Nanobody Design Against a Planctomycetota Endonuclease

The target was an endonuclease from a Planctomycetota bacterium, possibly just one domain of the protein. Its sequence was: MGNSCVKEVGAGIGQRVVVVLPLPPRELSPNARPHWAAKARAVRQYRETAYLSSLAVRPARPLHAARVTSRFFFRTQRRRDRDNLLASLKPAFDGIADARVVANDAGMIHMPVEQYVDRTDPRVEIAVETLP

The site centred on a strand and loop from V20 to P25, followed by R26 and E27. It also took in a helical face from Q45 to A56, the loop residue R75, and the stretch from T120 to R123.

The binder was a 118-residue nanobody, which began as: QVQLVESGGGLVRPGGSLRLSCAASGSFLSNSWPGWYRQAPGKQRELVARITPGGSTIYADSVKGRFTISRDNAKNAVYLQMNSLKPEDTAVYYCNAINSDDASKPYWGQGTQVTVSS

In silico complex, binder last:
């Protein structure tokens, strides 16, 4: 259902891109209490990683209003707070906006975070698609 | 302490091929997201290709079908096979790697020049 929707939306009616990233550094978790310099470095680096990854897949024109679905793939199953997961991606969303995938991050409407297990490929997939 | 060493750049005619290599010490690349980025004069650095620890590949639209990223974990190396080269592929190509468990410290190579010219 989701994959077929992506293909149909991408053909002349709306646009969908997927930015694939490593899992966010632990310093970006709202529950973490890192030294401020370590957190600042993590913010800069994850934002830059997201920016560079977004340039490779950005649409010809920035999306003005976009639905954003963030999918986490962890090596192991354990309880994780969805709001904390979303918060850890703030630098990634800033990087996506820096690459002009969206006009600005205020136009992102975040869907509930999804979580999966993938023992070989831990990652985050951030799908950004136009609202109808 | 991780060092990334690129090789394989050079001058090639349009339509030609080059293979870039990036070697790292130890086994660092097996648990990493190695990739290739490029930067042409006056342009922003852009992702060319990346490979995940599990072997999935990601390519910029401009290189799909022409470039292939691969990894050899036994040699702790990552490669970029570049076929059907065009003048617009001219750039400095950088190897990059991000540890799967610590995305706050990406590692960069020094870059290798690729020039596609008649």
């Amino acid at each position: 259902m989701g994959n077929s929707c992506v293909k149909e939306v991408g053909a002349g009616i709306g646009q969908r891109v997927v930015v694939v990233l490593p899992l966010p550094p632990r310093e970006l978790s709202p529950n973490a209490r890192p030294h401020w310099a370590a957190k600042a470095r993590a913010v800069r680096q994850y934002r830059e990683t997201a920016y560079l990854s977004s340039l490779a897949v950005r649409p010809a024109r920035p999306l003005h209003a976009a639905r954003v679905t963030s999918r986490f793939f962890f090596r192991t199953q354990r309880r994780r707070d969805r709001d904390n997961l979303l918060a850890s991606l703030k630098p990634a969303f800033d990087g996506i906006a820096d690459a002009r995938v969206v006009a600005n991050d205020a136009g992102m409407i975040h869907m509930p975070v999804e979580q999966y297990v993938d023992r070989t490929d831990p990652r985050v997939e951030i799908a950004v698609e136009t609202l109808p | 302490q991780v060092q990334l060493v690129e090789s394989g750049g050079g001058l090639v005619r349009p339509g030609g091929s080059l293979r870039l290599s990036c070697a790292a010490s130890g086994s660092f690349l097996s648990n990493s997201w190695p990739g290739w980025y490029r930067q042409a004069p006056g342009k922003q650095r852009e992702l060319v290709a990346r490979i995940t620890p599990g072997g999935s590949t990601i390519y910029a639209d401009s290189v799909k079908g022409r470039f292939t990223i691969s990894r050899d974990n036994a040699k702790n190396a990552v490669y970029l096979q570049m076929n059907s080269l065009k003048p617009e592929d001219t750039a400095v190509y950088y190897c990059n790697a991000i540890n799967s468990d610590d995305a706050s410290k990406p590692y960069w190579g020094q870059g290798t020049q690729v020039t596609v010219s008649s």

Residues are numbered sequentially along each chain, not by an antibody scheme. All structures and binding outcomes here were computational estimates, and none was measured. Each mutant was built on, and compared with, the best design so far, called the template.

The first mutant was P106->N, in the nanobody's CDR3, where the proline rested against the target's Q45. Predicted affinity increased, and this became the template. The asparagine only grazed target Q45 and T49, and binder S104 lost its contact with target A42. These contacts did not explain the gain, though removing proline may have freed the loop's backbone.

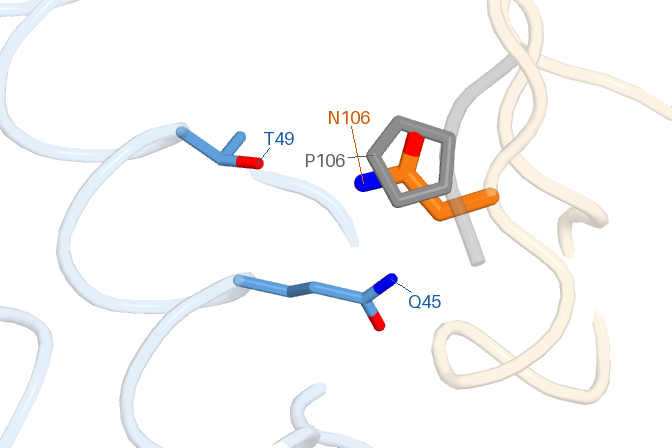
P106->N beside target Q45 and T49, with the old side chain gray, the new one orange and target residues blue. These views use one predicted model apiece and draw its polar contacts as dashes; some don't hold up in repeat predictions, and the text doesn't count them.

N31->Q/G54->S/I98->L changed all three CDRs. N31 had hydrogen-bonded to target R75, the G54 backbone had bonded to target D121, and I98 had packed against target P22 and T49. The mutant was a far poorer predicted binder. Q31 lost R75 and L98 lost T49, while S54 kept the backbone bond, added another to D121 and touched target T120. The lost contacts may have outweighed the new ones, but no single edit could be blamed.

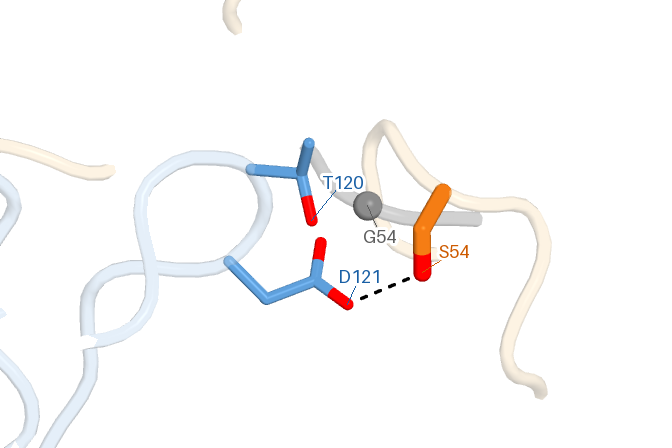
G54->S near target T120 and D121.

G54->T altered only that CDR2 glycine, with its backbone bond to target D121. This was predicted to be damaging. Threonine packed against target T120 and D121, but the backbone bond disappeared, as did the bond from binder T52 to D121. A branched side chain probably disturbed the close approach that glycine allowed.

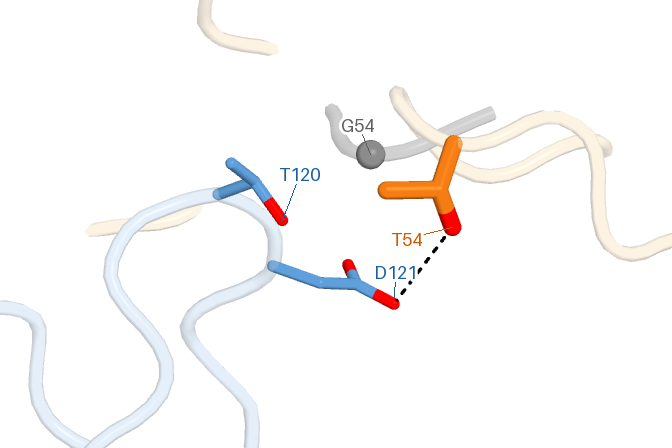
G54->T near target T120 and D121.

D101->N replaced a CDR3 aspartate that formed a salt bridge with target R75. The mutant scored below the template. Asparagine merely brushed target L23, P24, R75 and P122. Since the two side chains are similar in shape, the missing negative charge was the likely cause.

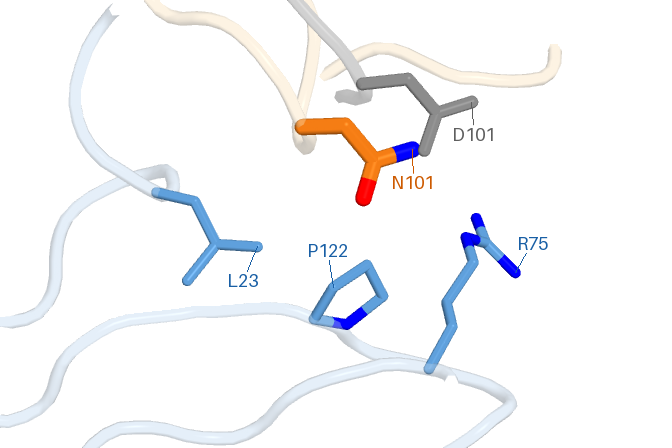
D101->N with target L23, R75 and P122.

S100->A removed a hydroxyl from a CDR3 residue in faint contact with target R75 and P122. The edit was predicted to be helpful and was carried forward. Alanine made the same faint contacts, leaving the gain unexplained. Perhaps a hydroxyl without a good partner was costly to shield from water.

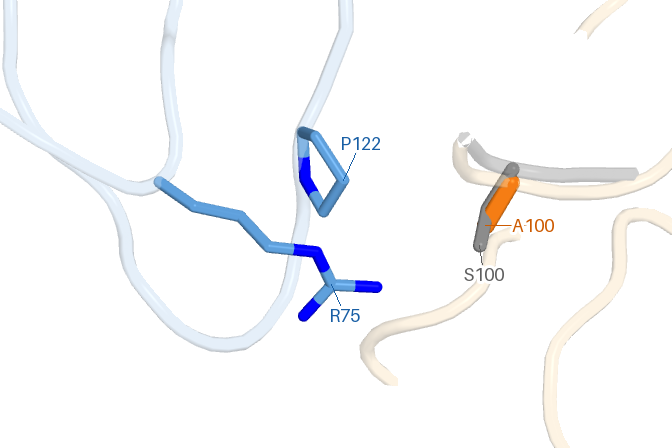
S100->A beside target R75 and P122.

N31->D/W33->F/P34->L reworked CDR1. N31 had hydrogen-bonded to target R75, W33 had lain against target V20, L21, P22 and R123, and P34 had no steady contact. The result was a better predicted binder, and all three edits entered the template. D31 formed a salt bridge with R75, F33 kept the tryptophan's partners, and L34 stayed off the target. In CDR3, A100 gained a backbone bond with target L23, and D102 engaged target R26. Charge pairing and a better-seated CDR3 were plausible reasons, although the credit could not be divided among the edits.

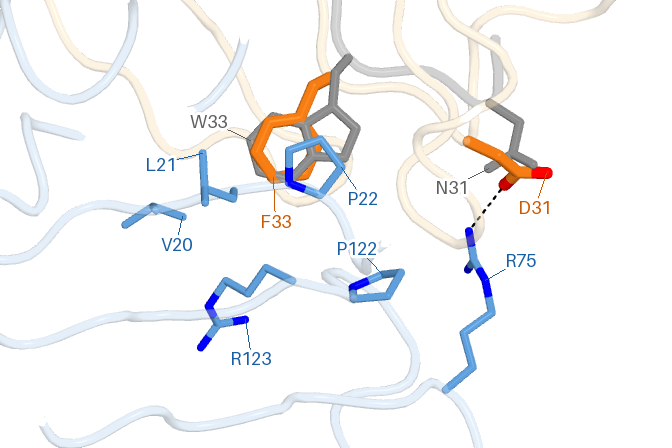
W33->F and N31->D among target V20, L21, P22, R75, P122 and R123.

T57->W put a large ring at a CDR2 position that had no lasting contact with the target. Predicted affinity was essentially unchanged, so the template stayed. The tryptophan packed against target G2, N3 and S4, and its backbone bonded with target C5. Chain ends are often mobile, which may be why these contacts brought no benefit.

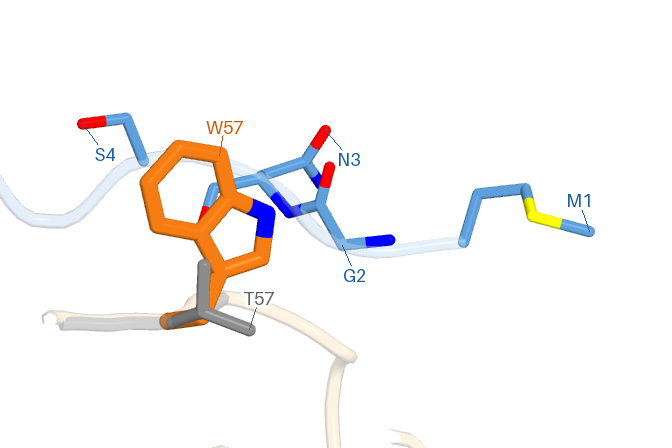
W57 of the T57->W mutant beside target M1, G2, N3 and S4.

N106->Q lengthened the CDR3 amide that grazed target Q45 and T49. The edit was predicted to be tolerated, but was not kept. Glutamine touched the same pair just as lightly, while binder I98 lost its contact with T49. Either amide apparently suited this peripheral position.

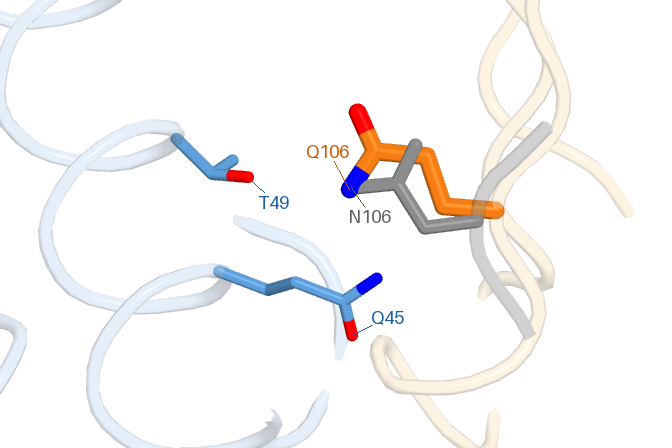
N106->Q beside target Q45 and T49.

F33->L removed the CDR1 ring that covered target V20, L21, P22 and R123. Predicted affinity decreased. Leucine reached only P22, and binder D102 lost its bond to the backbone of target R26. Tryptophan and phenylalanine had both spanned this patch, suggesting that it needed a broad aromatic face as well as hydrophobicity.

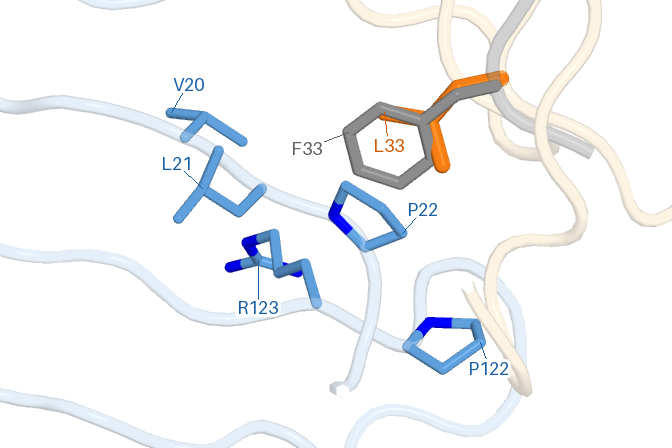
F33->L against target V20, L21, P22, P122 and R123.

G55->I added bulk at a CDR2 glycine with no steady target contact. The mutant scored level with the template and was set aside. Isoleucine found no stable partner either, so this position probably lay outside the working interface.

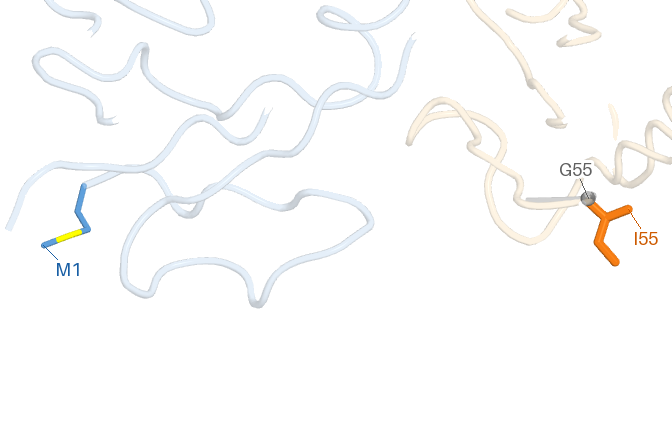
G55->I near target M1.

A103->M enlarged a CDR3 alanine that nestled against target P22, P25 and Y46 and shared a backbone bond with target L23. This was predicted to be harmful. Methionine kept the packing and added target Q45, but the backbone bonds from both binder positions 100 and 103 to L23 were lost. Binder F33 also lost target V20, and I98 lost target T49. The longer side chain probably propped the loop away from the target's backbone.

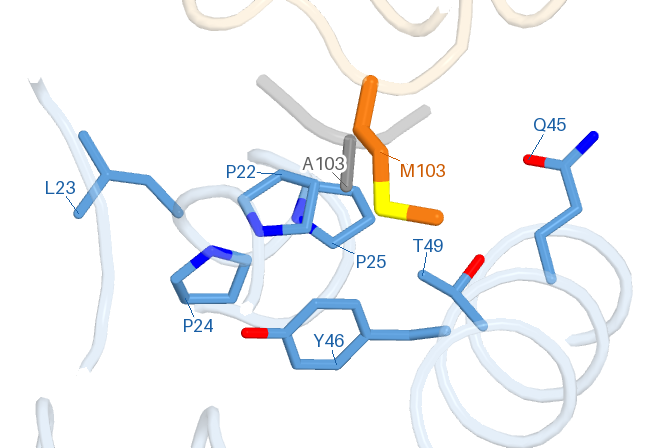
A103->M among target P22, L23, P24, P25, Q45, Y46 and T49.

R50->V replaced a CDR2 arginine that hydrogen-bonded to target S53 and the backbone of target V20. Predicted affinity held steady, and the template kept its arginine. Valine made no steady contact, but binder L47 now packed against target L52, and binder I58 against V20. That packing may have compensated, or the bonds may have been worth little more than bonds to water.

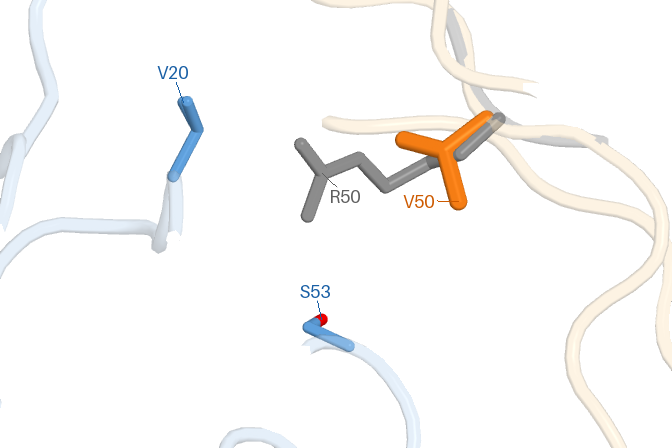
R50->V near target V20 and S53.

I58->V trimmed a CDR2 side chain that skimmed target C5 and A56. The edit was predicted to be harmless, though it was not adopted. Valine only skimmed target V57, and exchanging one marginal contact for another seemed to matter little.

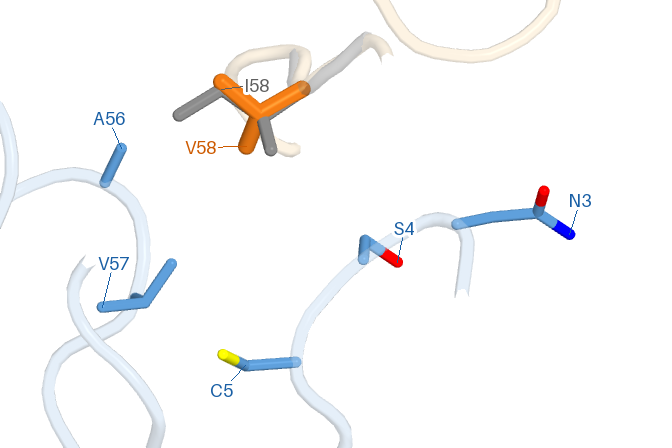
I58->V near target N3, S4, C5, A56 and V57.

T57->L/I58->F/D101->N combined CDR2 and CDR3 edits. T57 had no steady partner, I58 skimmed target C5 and A56, and D101 packed against target R75 and P122 while forming its salt bridge to R75. The mutant scored about the same as the template, which was retained. L57 made backbone bonds with target N3 and S4, and F58 packed against those two and target C5, A56 and V57. N101 kept only P122, and binder D102 let go of target R26. Since D101->N alone had been predicted to be damaging, the CDR2 contacts may have offset it. Alternatively, D31, now also paired with R75, may have softened the loss.

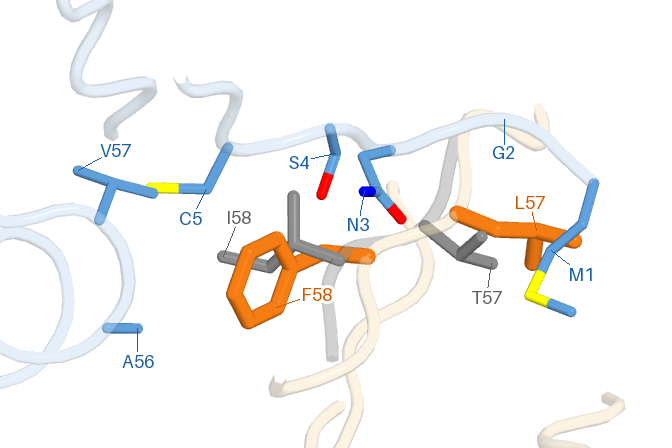
I58->F and T57->L beside target M1 to C5, A56 and V57.

G55->P placed a rigid residue at the CDR2 glycine that lacked a steady partner. It was predicted to be tolerated, and the template stood. Like isoleucine, proline made no lasting contact, suggesting that glycine's flexibility was dispensable here.

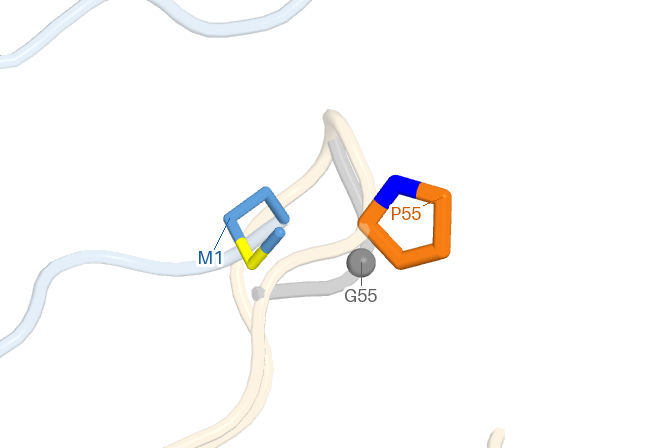
G55->P near target M1.

S56->D introduced a charge at a CDR2 serine lightly touching target D121. Predicted affinity hardly moved, and the edit was dropped. The aspartate sat near the like charge of D121, but water may have screened the repulsion.

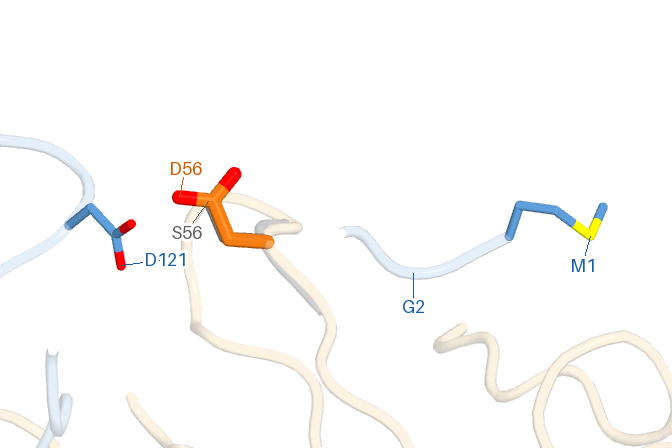
S56->D with target M1, G2 and D121.

L34->P/A100->S/N106->M restored two starting residues and put methionine in CDR3. L34 had no steady contact, A100 shared a backbone bond with target L23, and N106 grazed target Q45 and T49. Predicted affinity decreased sharply. P34 stayed off the target, S100 kept the backbone bond, and M106 packed against Q45. Elsewhere, binder D102 lost its packing and backbone bond with target R26, and A103 lost target P22, which suggested a shifted CDR3. The result fitted the earlier preference for alanine at 100, but did not isolate any edit.

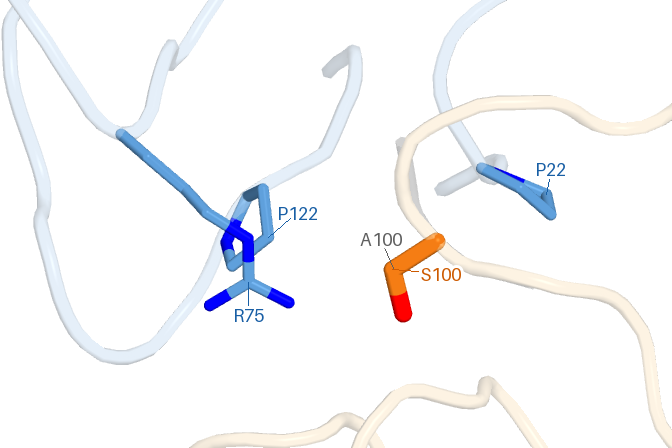
A100->S beside target P22, R75 and P122.

K105->R exchanged positive side chains at a CDR3 position without steady target contact. Predicted affinity stayed much the same, and lysine was retained. Arginine also found no partner, probably because this position faced solvent.

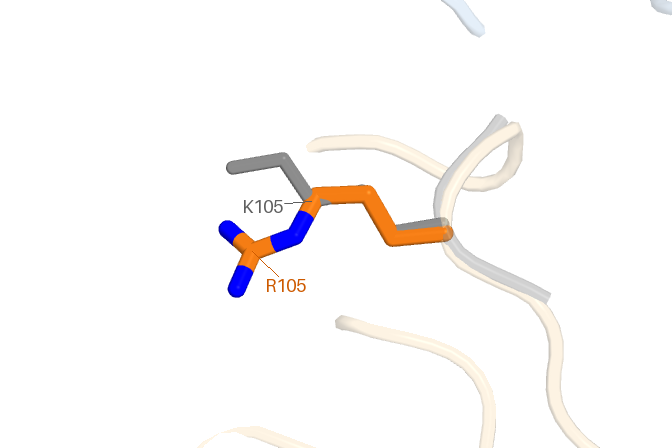
K105->R, with no target residue close enough to be drawn.

The best design overall carried N31->D/W33->F/P34->L/S100->A/P106->N. It was a far better predicted binder than the starting nanobody, with a confidently modelled interface. Its sequence was: QVQLVESGGGLVRPGGSLRLSCAASGSFLSDSFLGWYRQAPGKQRELVARITPGGSTIYADSVKGRFTISRDNAKNAVYLQMNSLKPEDTAVYYCNAINADDASKNYWGQGTQVTVSS

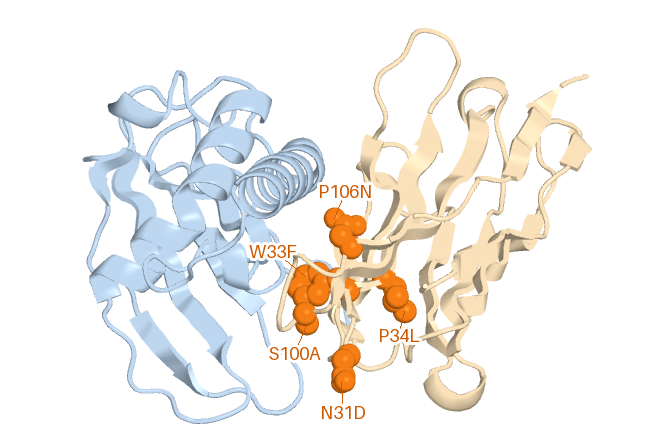
The final complex, with the target pale blue, the binder pale orange and side chains that differ from the start as orange spheres.

The predictions favored a binder that covered the target's V20 to P25 stretch closely. That meant an aromatic ring at binder position 33 and small alanines at 100 and 103, whose backbones bonded with target L23. The best design also had I98 against target P22 and T49, and framework residues Y37 and Q44 against target L52 and Y51, though none of these was tested alone.

Around that core, the predictions favored negative charge facing the target's arginines: D101 and D31 at R75, and D102 at R26, with only D101 tested singly. Glycine was preferred at binder position 54, beside target D121, and an amide side chain over proline at 106. Binder positions 50, 55 to 58 and 105 accepted the substitutions tried without predicted gain. The changes to avoid were extra bulk at 54 or 103, loss of the ring at 33, and removal of the charge at 101 with nothing to compensate.